# Side-chain edits in a minibinder against flavin reductase

The target was flavin reductase: MTTHGPVLPVWTCGGCNGPWPCATRRKELAAEFDGAPVSLALYMGSYLVSAAEDLTWVPAGLLHRRFLGWIR

The starting binder was: PKAIVKMLKKNLKRLKRLLEAPSSHAKEIFFLLAEALFDAAGLYDGNVKKLEVKNFSEDDKKELIKIFENIKEEAKKHQ

Structure prediction before any mutation:
Amino acid sequence: MTTHGPVLPVWTCGGCNGPWPCATRRKELAAEFDGAPVSLALYMGSYLVSAAEDLTWVPAGLLHRRFLGWIR
Amino acid sequence: PKAIVKMLKKNLKRLKRLLEAPSSHAKEIFFLLAEALFDAAGLYDGNVKKLEVKNFSEDDKKELIKIFENIKEEAKKHQ
Repeated sequence: MTTHGPVLPVWTCGGCNGPWPCATRRKELAAEFDGAPVSLALYMGSYLVSAAEDLTWVPAGLLHRRFLGWIR
Repeated sequence: PKAIVKMLKKNLKRLKRLLEAPSSHAKEIFFLLAEALFDAAGLYDGNVKKLEVKNFSEDDKKELIKIFENIKEEAKKHQ
């Protein structure tokens, strides 16, 4: 598997089996959105909303850092 | 870019529904997401009309400004 997309509803990486977004996906997205951090934040924000519906036991601050905290 | 605006509009509807739910988790997510998006956009004083995005059409930028204004207004309501 070469894709690093999220496996719902657990939100693990389909390629790495670690928590999504994995290190590889973060690199892919950073390169794809180079120079466009607002666009990347909006992209990841849409996934954060979905993740909040699935991962109801995870504190909001942790989800925020996981999905948006790595974006410069 | 058009795909991102479309996704955000859909997720804004979900977010508004979460604010209507009795869940404090949904409210915390809303406030944290709004803060992070405003910080990423450089909108520290809340002036959404200063929104700057790369590679977005003027129509898409207008839609984003509406989304950010809606987020700001909803945050004020549910403070």

Every structure and binding outcome described here was computed rather than measured.

## Step 1: H25F, I29Y and E52F

In the binder's second helix, H25 rested on target A60, and I29 sat among target L48, A52, A60 and L63. Binder loop residue E52 grazed target V38. Making all three aromatic was predicted to hurt binding.

The variant could not be placed reliably on the target, so its contacts were unknown. Tyrosine may have been too large for the space around I29. The starting binder remained the best design so far.

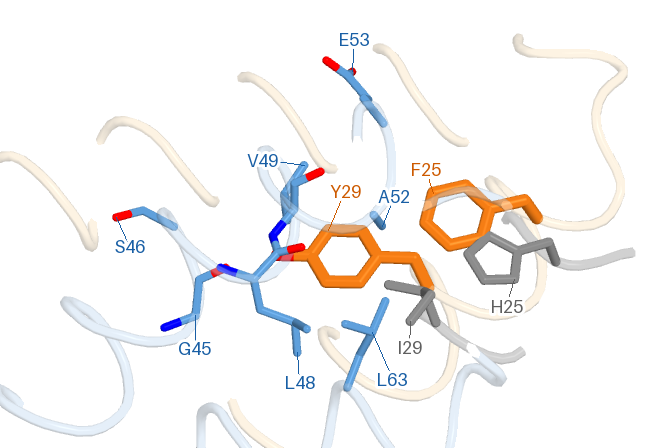
Binder edits I29Y and H25F, overlaid on the earlier pose near target L48, V49, A52 and L63, with old side chains gray, new ones orange and target residues blue. These views use one predicted model apiece and draw its polar contacts as dashes; the discussion ignores those that don't recur across predictions.

## Step 2: L8F, N11T and A36V

Binder L8 and N11, in the first helix, touched target L42 and S46 respectively, while A36 in the second helix met target H64. The variant behaved as a compromised binder in the prediction.

No dependable bound structure emerged to show which edit was responsible, and the set was dropped.

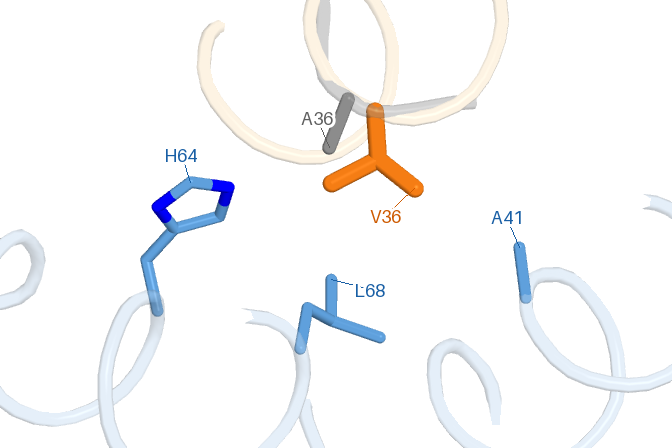
Binder edit A36V beside target A41, H64 and L68.

## Step 3: R14Y, H25D and A36T

Binder R14 lay against target V49 and hydrogen-bonded to S50, while binder H25 and A36 touched target A60 and H64. The binder bearing these edits was predicted to underperform the best design so far.

Its position on the target was uncertain. Aspartate at position 25 may have been costly to shield from water, but no edit was tested alone.

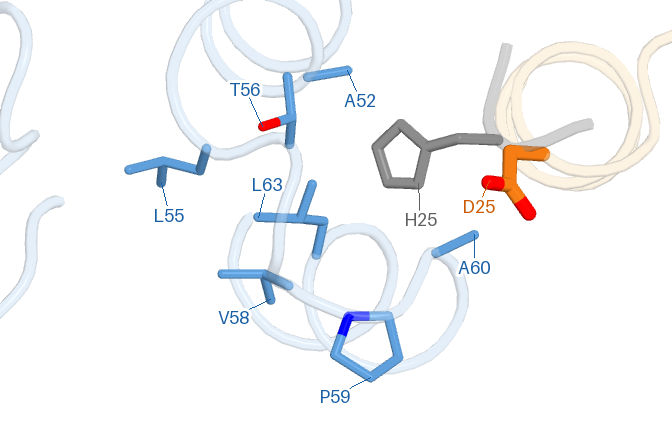
Binder edit H25D near target A52, T56, V58 and A60.

## Step 4: L8V and F68L

Both edits shrank binder side chains near target L42, which L8 pressed against and F68 brushed from the third helix. Together they were expected to weaken binding.

No clear binding arrangement was found. Smaller side chains plausibly covered target L42 less well or loosened the binder's own core.

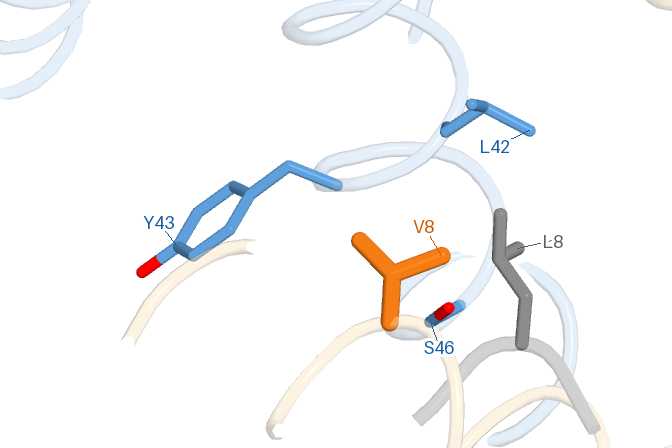
Binder edit L8V beside target L42, Y43 and S46.

## Step 5: L18T and F56I

Binder L18, in the first helix, lightly touched target V49 and E53, and binder loop residue F56 leaned on target S39. The variant was modelled as a poorer binder.

Its contacts could not be assigned. Both replacements were smaller, and threonine suits helices less well than leucine, so either packing or folding may have suffered.

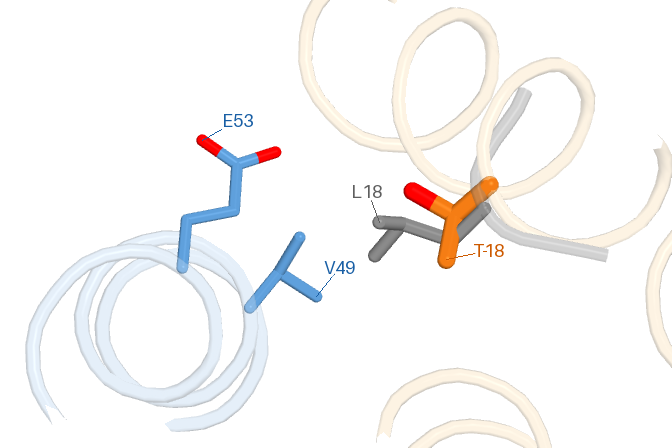
Binder edit L18T near target V49 and E53.

## Step 6: R14M, I29M and A40T

Binder R14 supplied a hydrogen bond to target S50, I29 occupied the patch around target L48, and A40 skimmed target V38 and A41. The edited binder fell short of the best design so far in predicted binding.

Its placement was unresolved. Methionine could not have reproduced arginine's hydrogen bond, and it may have fitted the patch less snugly than the branched isoleucine.

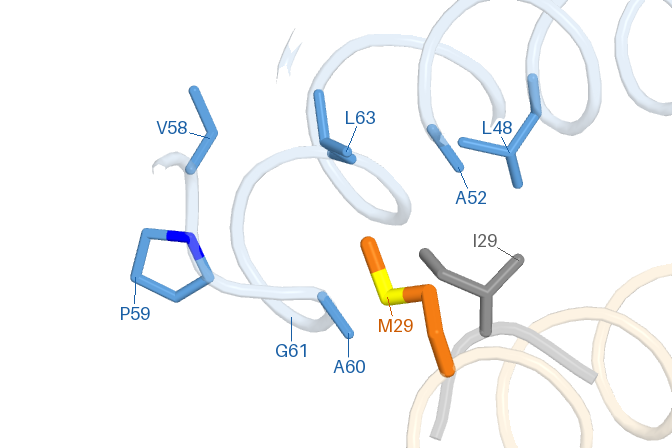
Binder edit I29M, overlaid on the earlier pose among target L48, A52, A60 and L63.

## Step 7: I29F, L33V and K54H

Binder I29 faced the target's L48 patch, L33 lay over target G45 a helical turn away, and loop residue K54 touched target G35. These edits were predicted to impair binding.

There was no trustworthy complex to inspect. Glycine leaves a hollow on a helix surface, and valine may have been too short to fill the one at target G45. Phenylalanine may also have crowded the neighbouring patch.

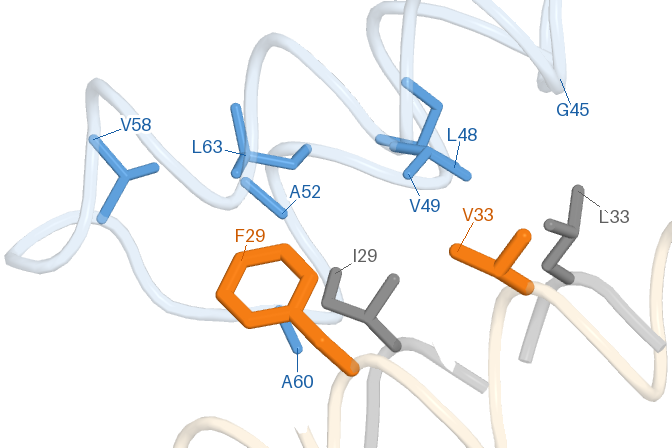
Binder edits I29F and L33V facing target G45, L48, A52 and L63.

## Step 8: H25Q, A41F and K54D

Binder H25, A41 and K54 contacted target A60, V38 and G35 respectively. Computationally, the variant behaved as a weaker binder.

It lacked a well-defined bound position, so the added bulk at 41, the charge reversal at 54 and the loss of histidine all remained possible causes.

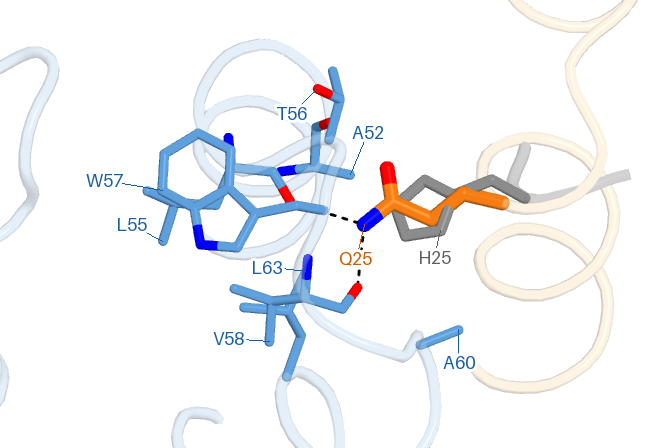
Binder edit H25Q near target A52, T56, V58 and A60.

## Step 9: L15V, L33V and F68Y

Binder L15 covered target V49, L33 covered target G45, and F68 just reached target L42. The binder carrying these edits was predicted to trail the best design so far.

The model left its contacts unsettled. Valine is shorter than leucine and less favourable in helices, which may have weakened both contacting helices at once.

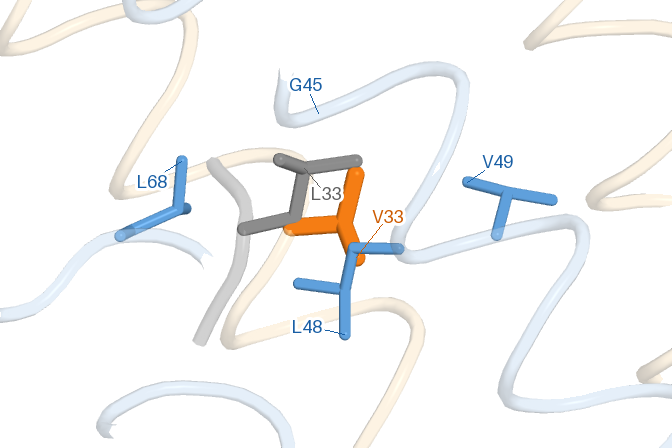
Binder edit L33V near target G45, L48 and V49.

## Step 10: A41E, V53F and K54T

Binder A41 and V53 both rested on target V38, with binder K54 alongside at target G35. The edits reduced predicted binding.

No convincing complex resulted. A charged glutamate and a bulky phenylalanine may have been hard to accommodate around the same nonpolar target valine.

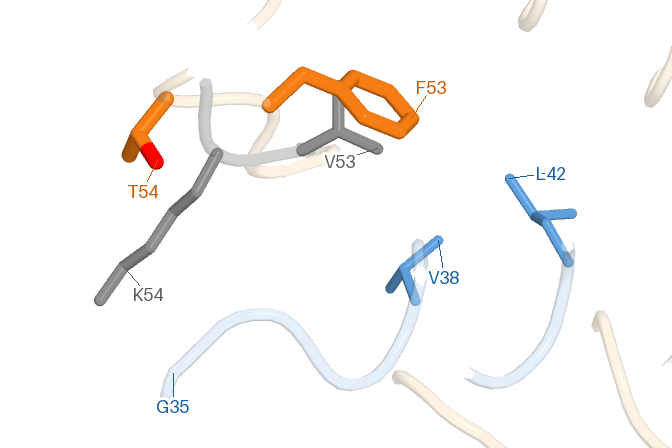
Binder edits V53F and K54T, overlaid on the earlier pose near target G35, V38 and L42.

## Step 11: L8K, F56M and L64A

Binder L8 packed against target L42, which binder L64 also grazed, and F56 met target S39. The variant came out as a compromised binder in the calculation.

Its bound geometry was uncertain, but lysine probably made a poor partner for the hydrophobic target L42. The starting binder was still the best design so far.

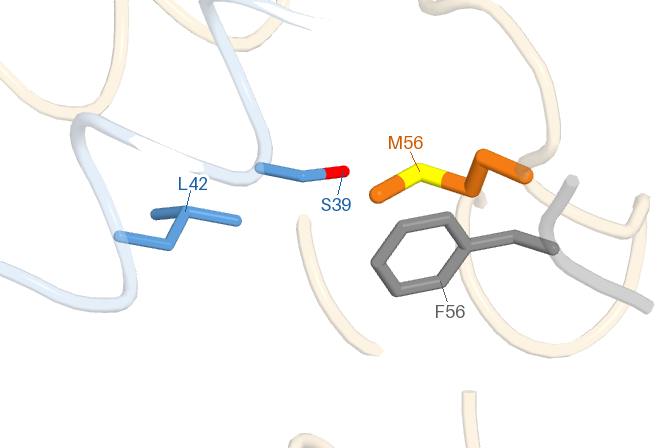
Binder edit F56M, overlaid on the earlier pose beside target S39 and L42.

## Step 12: V5I, L8F and P22G

Binder L8 rested on target L42, whereas V5 in the first helix and P22 in a loop had no consistent target contact. The binder bearing these edits was predicted to outperform the best design so far by a wide margin.

Binder F8 kept the contact with target L42, and its backbone hydrogen-bonded to target S46. Nearby, binder M7 gained contacts with target S46 and Y47, and N11 a hydrogen bond to target S50. Binder L32 lost its backbone hydrogen bond to target H64, and A41 eased away from target V38.

The larger ring may have seated the first helix better. However, L8F also appeared in step 2, so its companions mattered, and I5 or G22 may have helped by adjusting the fold. All three edits were carried forward.

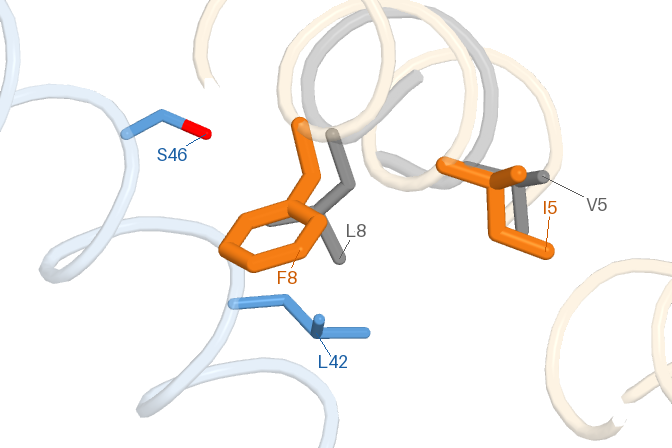
Binder edits L8F and V5I with target L42 and S46.

## Step 13: N11L, H25S and E28L

Binder N11 now touched target S46 and V49 and hydrogen-bonded to S50. Binder H25 lay against target A52 and T56 and hydrogen-bonded to the V58 backbone, while binder E28 met target A60. The edits were predicted to hurt binding severely.

The variant could not be positioned with confidence. Serine was probably too short to replace histidine's packing and hydrogen bond, although either leucine could have contributed. None of the edits was kept.

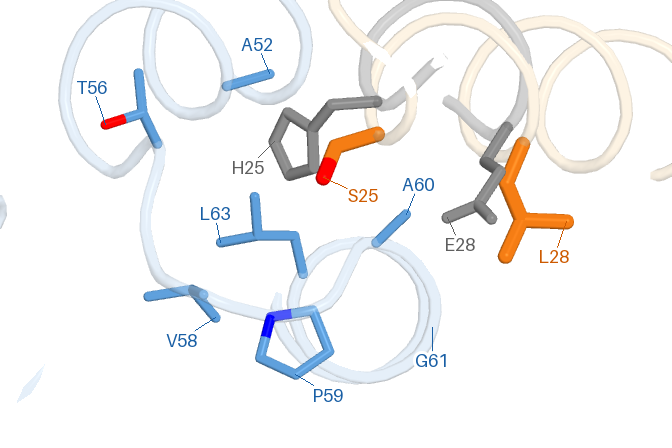
Binder edits H25S and E28L near target A52, T56, V58 and A60.

## Step 14: L18R and E74I

Binder L18 leaned on target E53, while E74 in the third helix had no lasting target contact. The variant behaved as an improved binder in the prediction.

Binder R18 still lay against target E53, I74 made no regular contact, and H25 gained a contact with target A60. A positive charge near the target glutamate was a plausible benefit, though R18 showed no salt bridge and an indirect effect of I74 could not be excluded. Both edits were carried forward.

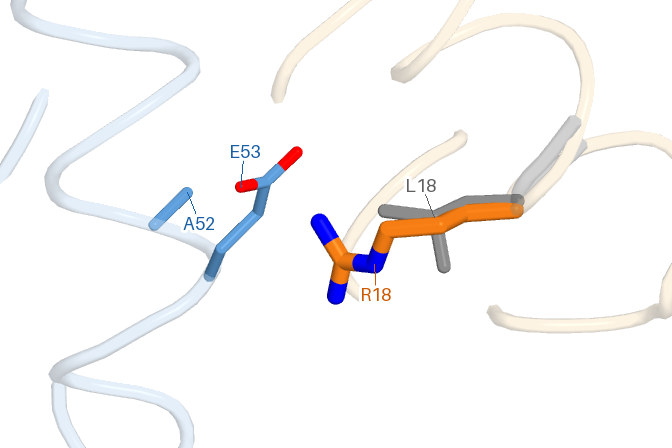
Binder edit L18R beside target A52 and E53.

## Step 15: R18K, I29V and L37F

Binder R18 touched target E53, I29 contacted target L48, A52, A60 and L63, and L37 covered target A41 and L42. The edited binder greatly underperformed the best design so far in predicted binding.

Binder K18 and F37 kept the same partners, but V29 no longer reached target L63, and binder H25 and E28 both lost target A60. Removing a methyl group at position 29 may have loosened this end of the helix, although the other edits could have shared the blame. The set was dropped.

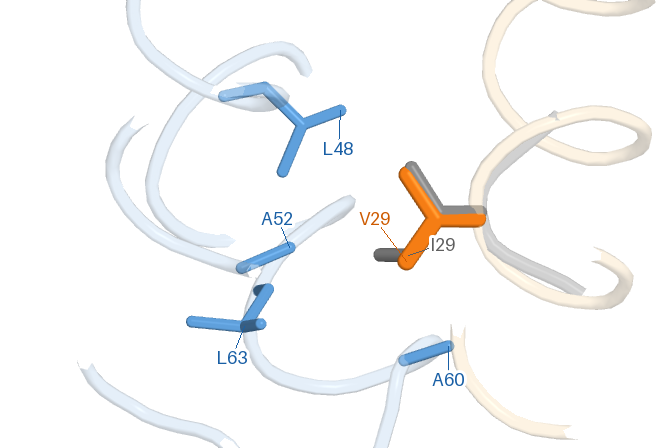
Binder edit I29V among target L48, A52, A60 and L63.

## Step 16: M7L, R14L and A41F

Binder M7 stretched across target Y43, S46 and Y47, R14 formed a salt bridge with target E53, and A41 only brushed target V38. These edits were expected to weaken binding sharply.

Binder L7 retained target S46 but lost the tyrosines, and L14 made no stable contact. Binder F41 reached target V38 and L42, while V53 lost its hold on target V38. The new packing apparently could not repay the loss of the salt bridge and of methionine's flexible fit against aromatic rings. The edits were discarded.

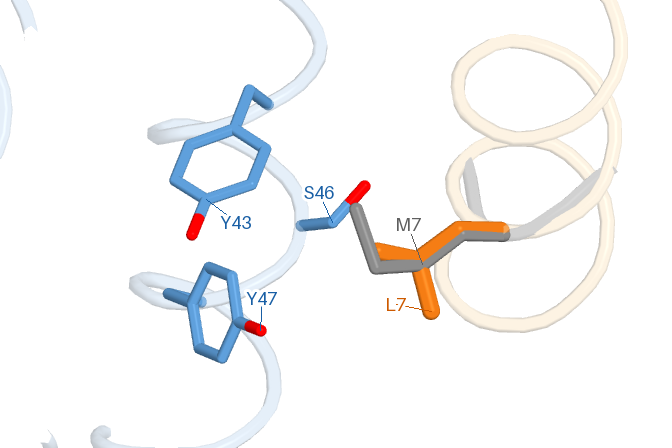
Binder edit M7L beside target Y43, S46 and Y47.

## Step 17: I4F and N11S

Binder I4 touched target F33 and L42, and N11 touched target S46 and V49 while hydrogen-bonding to S50. The variant was modelled as roughly equivalent in binding to the best design so far.

Binder F4 kept target F33 and exchanged L42 for S39 and Y43. Binder S11 kept its packing but lost the bond to target S50, which binder R14 picked up, and F8 gained target G45. Gains and losses seemed to cancel, and neither edit was retained.

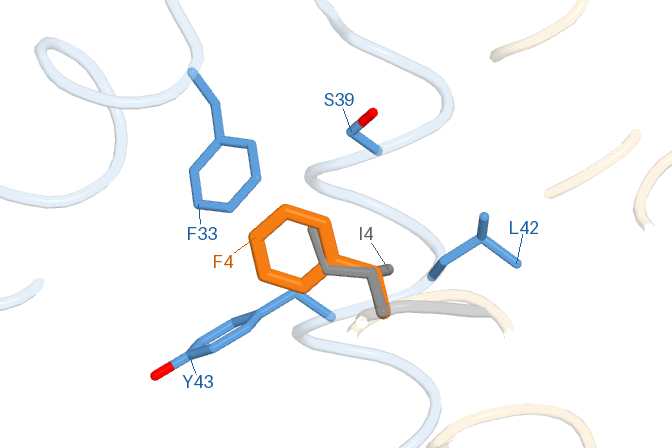
Binder edit I4F near target F33, S39, L42 and Y43.

## Step 18: N11E, A36T and A40V

Binder N11 hydrogen-bonded to target S50 beside S46 and V49. In the second helix, A36 only skimmed target H64 and L68, as A40 did target P37, V38 and A41. The binder bearing these edits was predicted to outperform the best design so far.

Binder T36 hydrogen-bonded to target H64 and packed against L68 and R72. Binder V40 settled onto target P37, V38 and A41, and L32 regained its backbone bond to target H64. Binder E11 kept its packing, but lost the bond to target S50 and placed a negative charge near target E53.

The slightly larger residues at 36 and 40 probably filled gaps, outweighing any repulsion. No edit was isolated, however, and A36T had been part of a poorer variant in step 3. All three were carried forward.

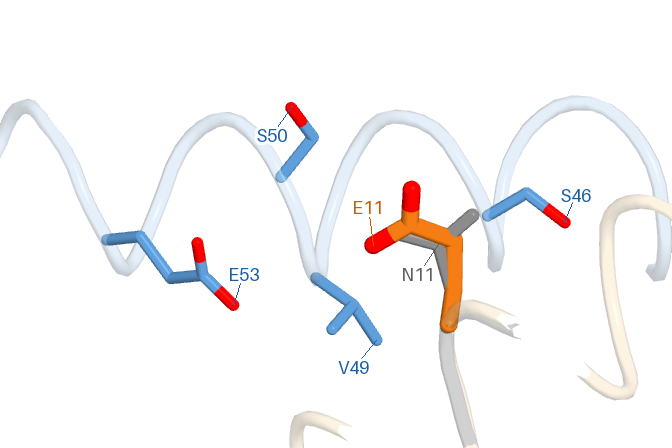
Binder edit N11E near target S46, V49, S50 and E53.

## Step 19: F8N and E11N

Binder F8 rested on target L42, and E11 lay on target S46 and V49, close to E53. The pair of edits was predicted to hurt binding greatly.

Binder N11 hydrogen-bonded to target S46 and S50, but N8 left target L42 and scarcely reached S46. Binder I4 also lost target L42, and M7 lost target Y43 and Y47. Because N11 had served in earlier leading designs, F8N was the likelier cause, with new hydrogen bonds apparently unable to replace hydrophobic packing. Neither edit was kept.

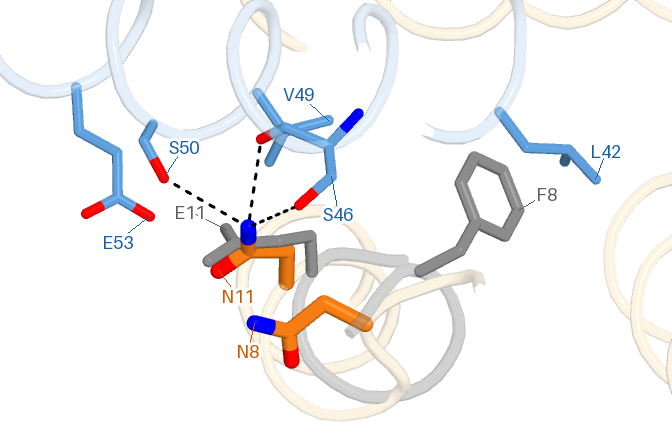
Binder edits E11N and F8N near target L42, S46, V49 and S50.

## The resulting design

The best design overall came from step 18, and its predicted binding was far better than that of the start. It carried V5I, L8F, N11E, L18R, P22G, A36T, A40V and E74I.

Its sequence was: PKAIIKMFKKELKRLKRRLEAGSSHAKEIFFLLAETLFDVAGLYDGNVKKLEVKNFSEDDKKELIKIFENIKEIAKKHQ

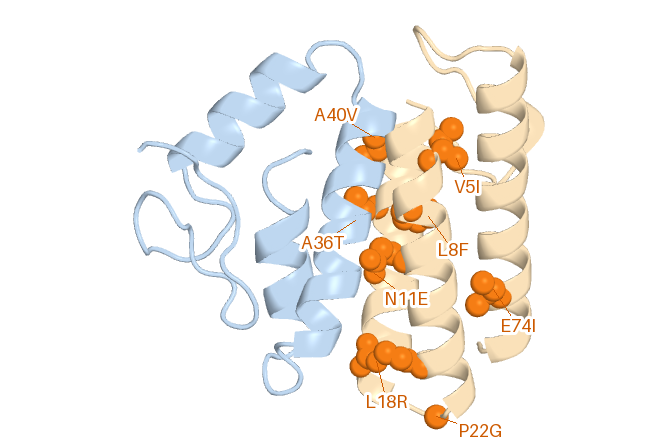
The whole final complex, with the target pale blue, the binder pale orange and side chains that differ from the start as orange spheres.

## What this target wants from a binder

Since edits always came in groups, preferences at single positions were inferences. Along the binder's first helix, the predictions favored hydrophobic cover: I4 and F8 on target L42, M7 across target Y43 and Y47, and L15 on target V49. They also favored arginines at binder positions 14 and 18, near target E53. Binder position 4 tolerated a ring, and position 11 accepted several polar residues.

Along the second helix, they favored H25 bonding to the target V58 backbone, I29 in the patch between target L48 and L63, and leucines at 33 and 37. Modest branched side chains suited the far end, with T36 at target H64 and V40 at target V38, while binder D39 formed a salt bridge with target R72.

The predictions argued against small or polar residues at binder position 8, larger or smaller substitutes for I29, valine at 33, bulk or charge at 41, and giving up R14 or H25.